The binder, an antibody Fv, covered a patch of strands and loops on a polymer-forming cytoskeletal protein from a Leptospiraceae bacterium. In the starting model, VH lay across hydrophobic side chains ringed by charged ones, while VL met the target's N-terminal segment. All structures and outcomes described here were predicted by computation, and none was measured.

Target sequence: MYESKKFTKLGKSLTISDNQITVDEDLFIDCNVNASRIEANNKTIVIGENATVTGEIHGRVVQIIGKLTGNVNADHLIQIEETAELHGDVAAPLIKLASRCRFYGQINYT

Starting design: VH: QVQLQQSGAELMKPGASVKISCKATGYDILLSYMEWVKQRPGHGLEWIGEIDPSTGETNYNEKFKGKATFTADTSSNTAYMQLSSLTSEDSAVYYCARVSKDYRLQPYYWGQGTSVTVSS VL: DIKMTQSPSSMYASLGERVTITCKASQDVDDYLSWFQQKPGKSPKTLIYRITELADGVPSRFSGSGSGQDYSLTISSLEYEDMGIYYCLQSYSTHSTFGSGTKLEIK

The predicted pose of the binder on its target:
């Protein structure tokens, strides 16, 4: 019997443009994505180290390791890792920035 | 550095319940799954299940449904497992383990283990 | 569940010998494959994650390889401190599964 993956991964060979992406599970993005909106309903979005993502990001928790251009809203936590490059504003009740992250935008604690 | 500090050894009577804690330092438990593992003396490792602290969602090995209950307190960065209706079959070392959501780009980290002994 | 068939169940090897331990998964587990070492009375320690990545502080004599369903842990030159029980783990699915373990002893 074949077991499915624990979460959805968007891999390196995929490019998405002009579309909205909505999932009801944890989402790992490790490829180039150019979308208007990426939403994980009450779930975690991880922007992986091999990702260059453009779009508006919304989840319960958002972890940024790679590159993102766009605004980020999280219902609970935004974590920006030291390898990350983020161009856009962030809004969440809790926002954590690693000491050497490249963040260019405004922070709004909600 | 990621560390998982578990509560101390427990000597229990049959029929009692025990609650084991697993305090995380070096990362926020909201970013990971917390898994629980059983090891009886002379036996291998057995997966009990997991909790996603960010949602409270749990997945249990069918064998442990009704036996184990997972919770998490995100404000104290601590996960818990409660074992109910203890029998001698529950005498084991129990481990917590951290599993990242970033495509497993980080290694598994283990707690030191909690020994539970159920007297007959 | 994804079954992990680990072999051998136990083995004896000489100091300095090259040792290989294998795990076969019942399906492709991508790179969600880890190796652990456990010494008596201690918690498991992560040796390798993502098939080939050494965890911090693990000696370079340890290496991992494999793909698809077949995975191996190799110790290039066995040292006395390497005695213990070794486990593989798949974490591809929601229900993680351990191999049954390999006891490694020095003869």
């Amino acid at each position: 019997m074949y077991e499915s993956k624990k979460f959805t991964k968007l891999g390196k060979s995929l490019t998405i443009s002009d579309n909205q992406i909505t999932v009801d599970e944890d989402l790992f993005i490790d490829c180039n994505v150019n979308a208007s909106r990426i939403e994980a309903n009450n779930k975690t979005i991880v922007i992986g180290e091999n990702a260059t993502v453009t779009g508006e990001i919304h989840g319960r928790v958002v972890q940024i390791i790679g590159k993102l251009t766009g605004n980020v809203n999280a219902d609970h936590l935004i974590q920006i890792e030291e390898t990350a490059e983020l161009h856009g504003d962030v809004a969440a009740p809790l926002i954590k920035l690693a000491s050497r992250c490249r963040f260019y935008g405004q922070i709004n604690y909600t | 550095q990621v560390q998982l500090q578990q509560s101390g050894a427990e000597l229990m009577k049959p029929g009692a319940s025990v609650k084991i804690s697993c305090k995380a330092t070096g990362y926020d438990i909201l970013l990971s799954y917390m898994e629980w593992v059983k090891q009886r003396p002379g036996h291998g490792l057995e997966w009990i299940g997991e909790i996603d602290p960010s949602t409270g969602e749990t997945n249990y090995n069918e064998k442990f449904k009704g036996k184990a209950t997972f919770t998490a307190d995100t404000s104290s960065n601590t996960a818990y497992m409660q074992l109910s209706s203890l029998t001698s079959e529950d005498s084991a070392v129990y481990y917590c383990a951290r599993v990242s959501k970033d495509y497993r780009l980080q290694p598994y980290y283990w707690g030191q283990g909690t020994s539970v002994t159920v007297s007959s | 569940d994804i079954k992990m068939t680990q072999s051998p169940s136990s083995m004896y090897a000489s100091l300095g010998e090259r040792v290989t331990i294998t795990c076969k998964a019942s399906q492709d587990v991508d790179d969600y494959l880890s190796w652990f070492q456990q010494k008596p009375g201690k918690s498991p320690k992560t040796l390798i994650y993502r098939i080939t990545e050494l965890a911090d502080g693990v000696p370079s004599r340890f290496s991992g390889s494999g793909s698809g369903q077949d995975y191996s842990l190799t110790i290039s030159s066995l040292e006395y401190e390497d005695m213990g029980i070794y486990y593989c783990l798949q974490s591809y699915s929601t229900h993680s599964t351990f191999g049954s373990g390999t006891k490694l002893e020095i003869k």

Numbering is sequential along each chain. Binder residues carry the label VH or VL, and unlabelled residues belong to the target.

## Mutant 1

VH T55V with VL Y92R weakened predicted binding. VL Y92 in CDR-L3 had packed against S4 and K5 and shared a backbone hydrogen bond with K6. Arginine kept only a backbone bond, now to K5, and its positive charge may have suited this lysine-rich stretch poorly. VH position 55 grazed N42 and R60 with either side chain.

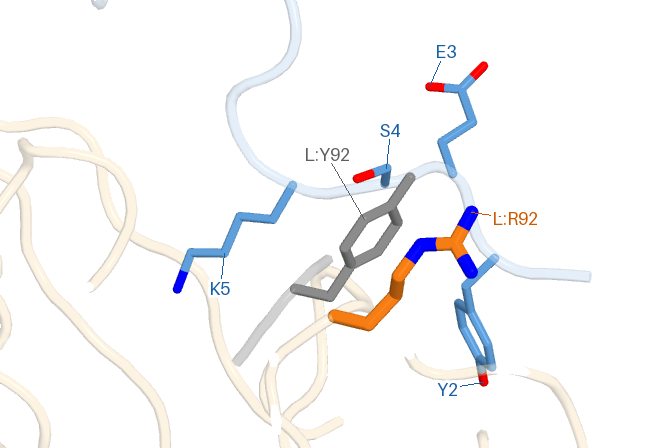
VL Y92R near target Y2, E3, S4 and K5, with the old side chain gray, the new one orange and target residues blue. Dashes in these pictures mark polar contacts in a single prediction; the discussion ignores those that don't recur across predictions.

## Mutant 2

Compared with the working design, the binder carrying VH L30V/T55I/D102Y and VL Y32M showed a loss of predicted affinity. VH V30 added V61 to the leucine's contacts, VH Y102 packed on F28, V46 and I65, and VL M32 settled against F7, while VH I55 stayed peripheral. The added packing did not explain the decline, although VH K101 did lose its packing against D26.

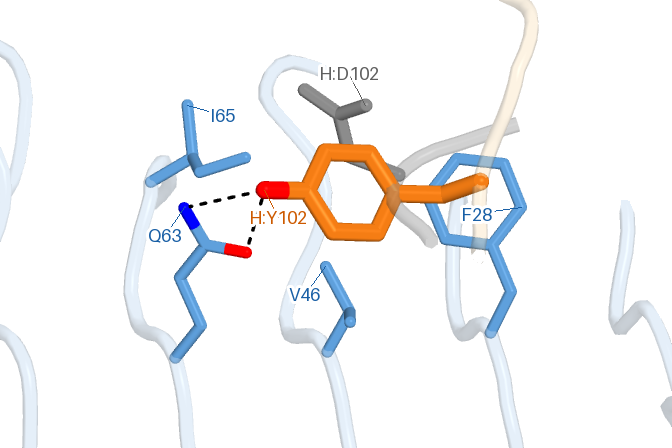
VH D102Y with target F28, V46, Q63 and I65.

## Mutant 3

For VH Y33T/E50Q, predicted binding went down sharply, and the complex could not be modelled reliably. VH Y33 in CDR-H1 had packed on K6 and F7 and hydrogen-bonded to D26, while VH E50 in CDR-H2 had formed a salt bridge with K6. Threonine lacks the tyrosine's reach and glutamine the glutamate's charge, so either edit could have contributed.

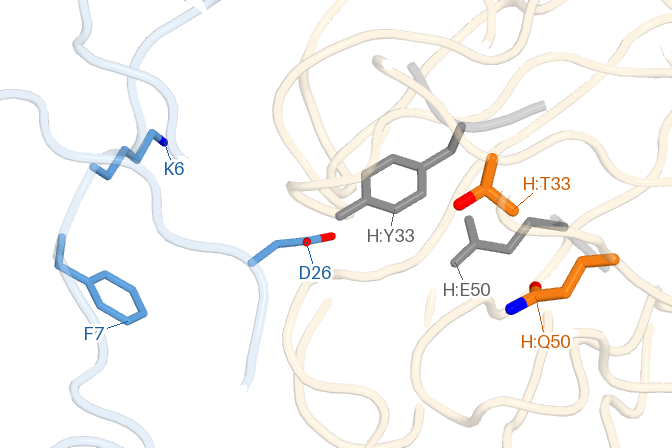
VH Y33T/E50Q with target K6, F7 and D26.

## Mutant 4

Under VH L31F/E50R/Y103R and VL Y32R, predicted binding was much worse, with no dependable placement. VH L31 had rested on Q63, L77 and Q79, and VH Y103 on F28. Arginines replaced both that aromatic contact and an acidic partner of K6, plausibly bringing repulsion, but the effects could not be separated.

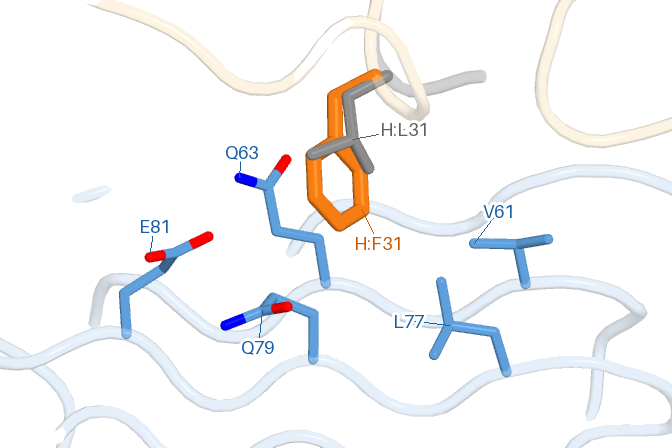
VH L31F with target V61, Q63, L77, Q79 and E81.

## Mutant 5

VH L31F/K101R with VL Y92I/S93E greatly weakened predicted binding and left the binding mode uncertain. VH K101 in CDR-H3 had packed against D26 and T44, forming a salt bridge to the former and a hydrogen bond to the latter. Arginine keeps the charge but may not have fitted that geometry. Phenylalanine may likewise have crowded the site of VH L31, and the VL edits could also have mattered.

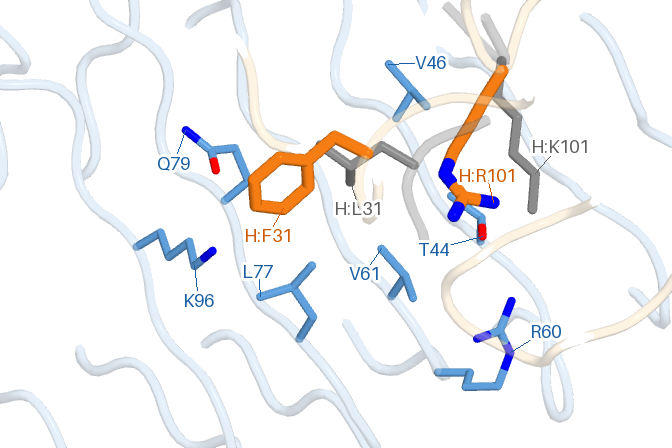
VH L31F/K101R with target T44, V46, R60, V61, L77, Q79 and K96.

## Mutant 6

Relative to the working design, the binder carrying VH L30Q and VL Y32M showed a large loss of predicted affinity and no reliable pose. VH L30 had packed on H76 and L77. Because VL Y32M had been compatible with a defined complex in mutant 2, the polar glutamine on this largely nonpolar patch was the likelier cause.

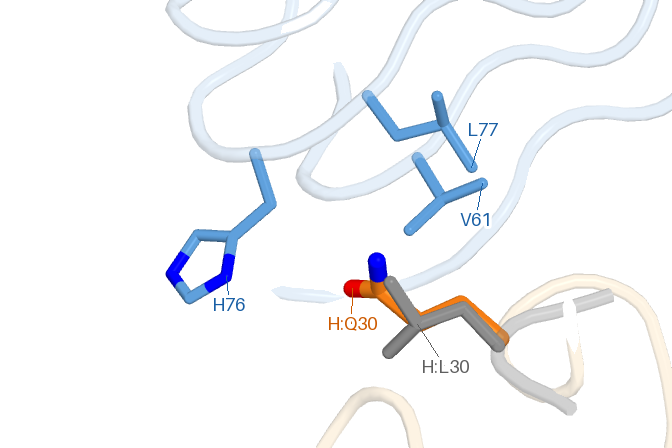
VH L30Q with target V61, H76 and L77.

## Mutant 7

With VH R104Y and VL Y32W, predicted binding went down, and the arrangement of the complex was uncertain. VH R104 had made no persistent target contact, and VL Y32 had only brushed F7, so the old contacts offered little explanation.

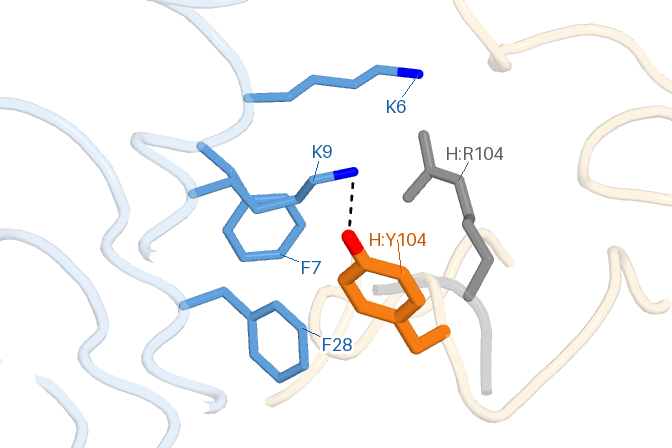
VH R104Y with target K6, F7, K9 and F28.

## Mutant 8

Under VH Y33H and VL Y92P, predicted binding was worse, and no trustworthy model emerged. Histidine is aromatic but shorter than tyrosine and may not have reached D26. Proline lacks an amide hydrogen and restricts the backbone, which could have disturbed the pairing of VL position 92 with K6.

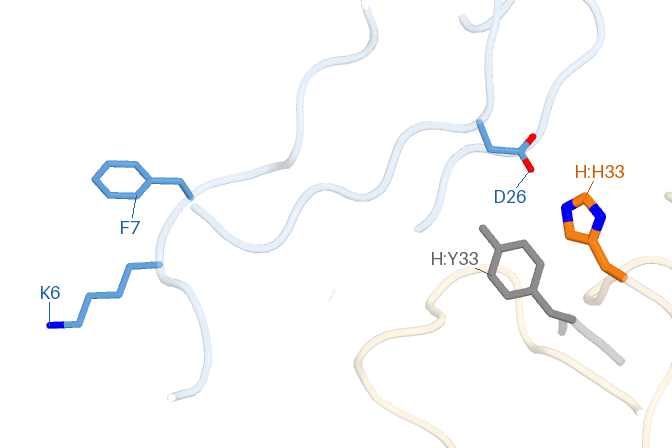
VH Y33H with target K6, F7 and D26.

## Mutant 9

VL Y92G/S93A weakened predicted binding. VL Y92 had engaged S4, K5 and K6, and VL S93 had lightly touched E3, S4 and K6. Neither smaller residue held a lasting contact, and the binder shifted. In this design, the lost grip on the N-terminal segment apparently went uncompensated.

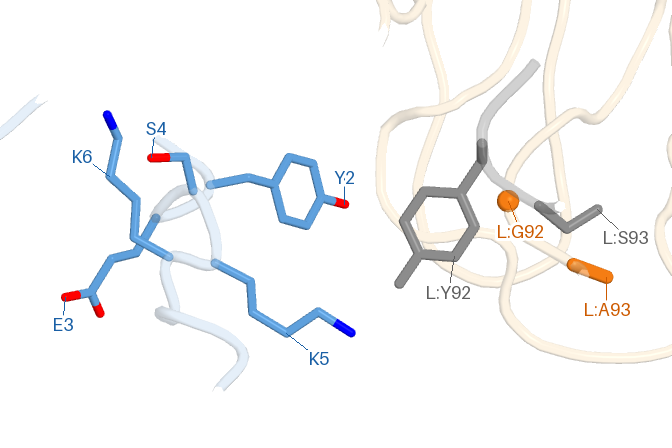
VL Y92G/S93A with target Y2, E3, S4, K5 and K6.

## Mutant 10

Compared with the working design, the binder carrying VH Y33T/E50W showed a steep loss of predicted affinity and could not be placed reliably. As in mutant 3, the hydroxyl that reached D26 and the carboxylate that paired with K6 were removed together. A large ring at VH position 50 was evidently no substitute.

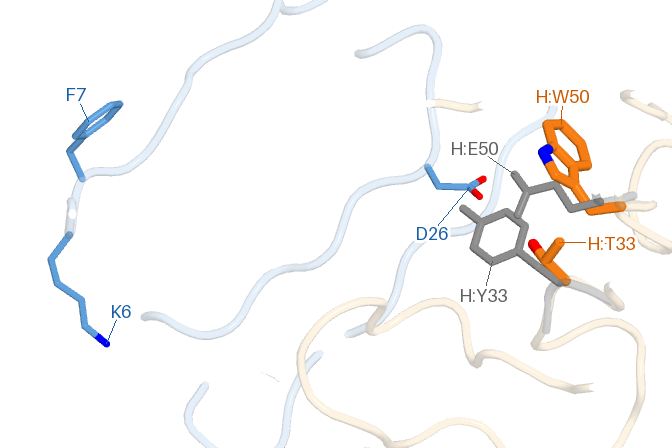
VH Y33T/E50W with target K6, F7 and D26.

## Mutant 11

For VH E50F/S54I, predicted binding fell steeply, leaving the pose unresolved. Phenylalanine could not maintain the salt bridge to K6. VH S54 had made a backbone hydrogen bond to R60, which a bulky, branched isoleucine might have displaced.

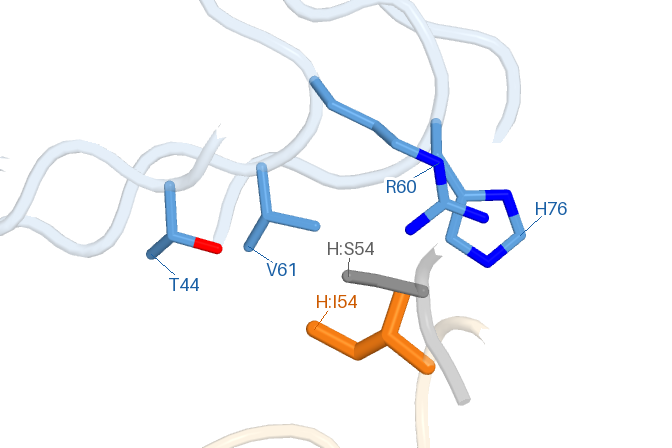
VH S54I with target T44, R60, V61 and H76.

## Mutant 12

Under VH E57D/L105N, predicted binding was better, and this mutant became the working design. The shorter VH D57 in CDR-H2 preserved the salt bridge with K43, while VH N105 gave up the leucine's marginal contact with F28. The binder shifted, and VH Y103 gained packing against target D30. That repositioning may have helped, but neither edit was tested alone.

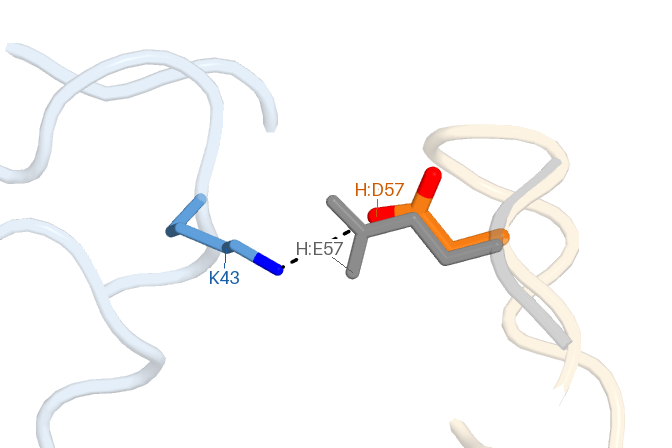
VH E57D with target K43.

## Mutant 13

VH T55D/K101R/R104Y with VL H95K greatly weakened predicted binding and gave no credible placement. Of the replaced residues, only VH K101 had been firmly engaged, with D26 and T44. Its change to arginine, shared with mutant 5, was therefore a suspect, although VH R104Y had also appeared in a weaker mutant.

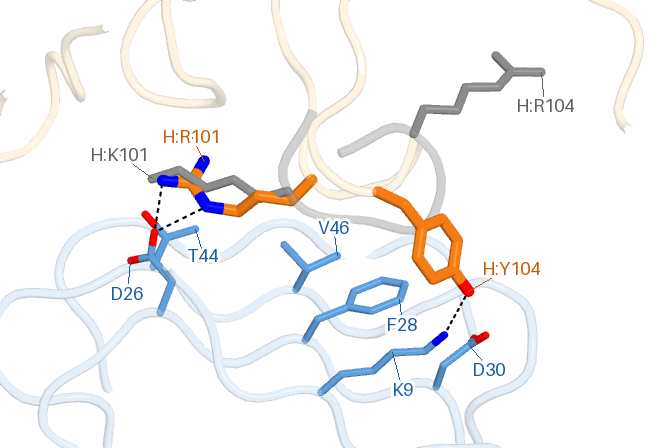
VH K101R/R104Y with target K9, D26, F28, D30, T44 and V46.

## Mutant 14

Relative to the working design, the binder carrying VH D102N and VL Y32E showed a gain in predicted affinity, and both edits were kept. VL E32 in CDR-L1 formed a salt bridge with K9, whereas the tyrosine had only skimmed K6. VH position 102 moved from F28 to I65, a hydrophobic setting that probably suited a neutral amide better than a carboxylate. VH Y103 traded target D30 for K9, VH R104 reached E49, and VH D28 lost its packing on L77.

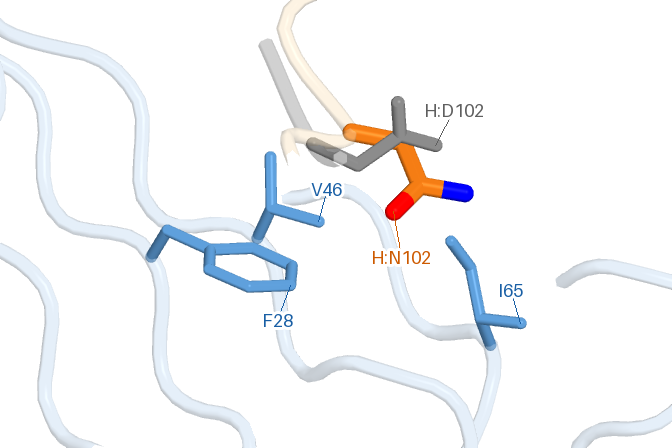
VH D102N with target F28, V46 and I65.

## Mutant 15

With VH Y33N and VL T94H, predicted binding dropped sharply. VH N33 kept none of the tyrosine's contacts with K6, F7 and D26, while VL H94 only skirted E3, S4 and K5. Both VH Y103 and VL E32 lost K9. New contacts, including a salt bridge from VH E50 to K5, did not compensate, and loss of the tyrosine seemed the likelier cause.

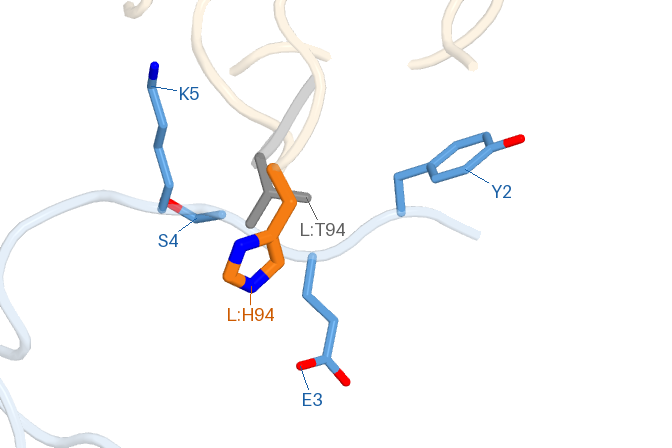
VL T94H with target Y2, E3, S4 and K5.

## Mutant 16

Under VH D52V/N102Y, predicted binding was much worse, and the complex was poorly defined. VH D52 had sat close to the like-charged D26, yet removing that apparent repulsion brought no benefit in this pairing. Tyrosine replaced the asparagine on I65 and, as in mutant 2, accompanied a loss, perhaps because its bulk disturbed CDR-H3.

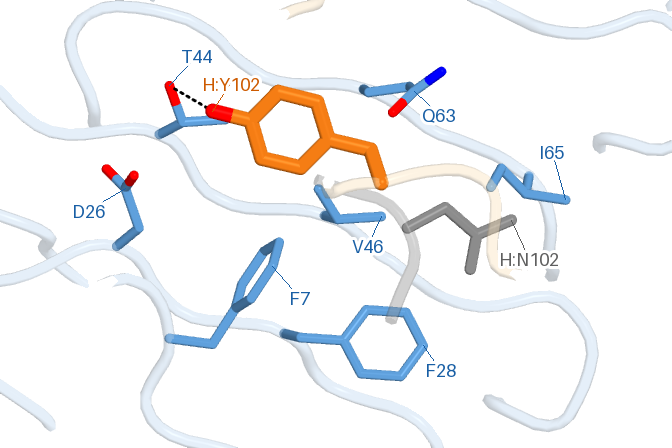
VH N102Y with target F7, D26, F28, T44, V46, Q63 and I65.

## Mutant 17

VH Q106R with VL S91L/Y92G/T94I improved predicted binding, and these edits were kept. None of the new residues held a steady target contact, so light contacts with F7, E3 and S4 disappeared, along with the packing of VL Y92 on S4. VL D30, however, gained a salt bridge with K9, suggesting an indirect benefit. VL Y92G had accompanied a loss in mutant 9, but the tyrosine had since become less engaged and was perhaps easier to spare.

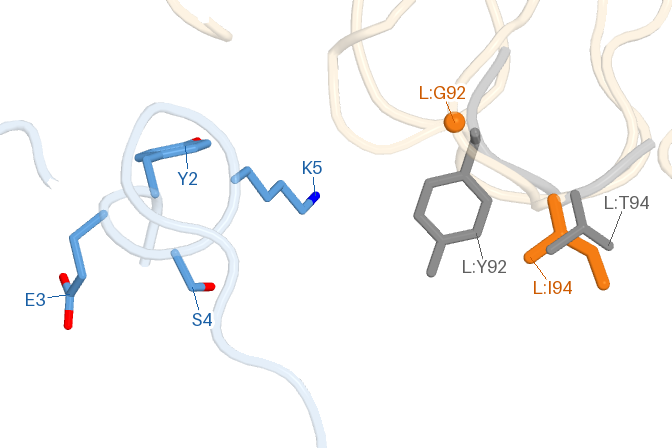
VL Y92G/T94I with target Y2, E3, S4 and K5.

## Final design and target preferences

Mutant 17 was the best design overall, with a confidently modelled interface and much better predicted binding than the start. It carried VH E57D/D102N/L105N/Q106R and VL Y32E/S91L/Y92G/T94I.

Final design: VH: QVQLQQSGAELMKPGASVKISCKATGYDILLSYMEWVKQRPGHGLEWIGEIDPSTGDTNYNEKFKGKATFTADTSSNTAYMQLSSLTSEDSAVYYCARVSKNYRNRPYYWGQGTSVTVSS VL: DIKMTQSPSSMYASLGERVTITCKASQDVDDELSWFQQKPGKSPKTLIYRITELADGVPSRFSGSGSGQDYSLTISSLEYEDMGIYYCLQLGSIHSTFGSGTKLEIK

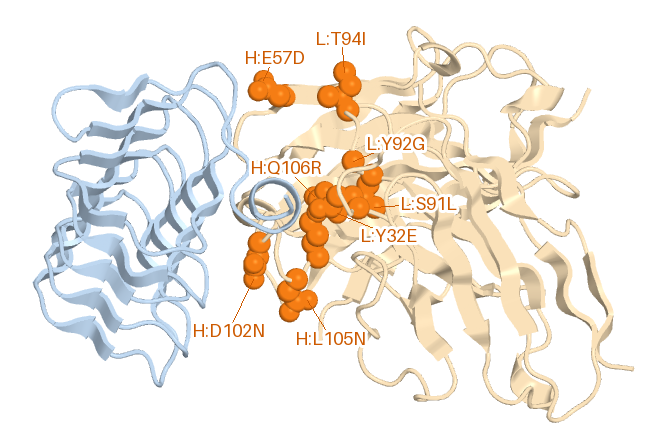
The whole final complex, with the target pale blue, the binder pale orange and side chains that differ from the start shown as orange spheres.

The predictions favored a hydrophobic core with complementary charges around it, although edits always came in groups and individual preferences remain inferences. VH L30 and VH L31 covered H76, L77, Q63 and Q79, while aromatic VH Y103 lay on F28 and K9, and neutral VH N102 on I65. Target D26 was held by the tyrosine hydroxyl of VH Y33 and by VH K101, which also bonded to T44. Small VH S54 made a backbone bond to R60.

At the rim, the models favored acidic partners for the target's lysines: VH D28 for K96, VH D57 for K43, and VL D30 and VL E32 for K9. Basic VH R104 paired with target D30 and packed on F28 and E49. The early contacts with the N-terminal segment were no longer prominent.

The predictions argued against replacing VH Y33, exchanging VH K101 for arginine, placing a polar residue at VH position 30, or putting larger aromatic rings at VH positions 31 and 102. Every mutant lacking VH E50 also fared poorly, although its bridge to K6 was absent from the final interface. Overall, they favored preserving the core and matching nearby charges over simply adding bulk.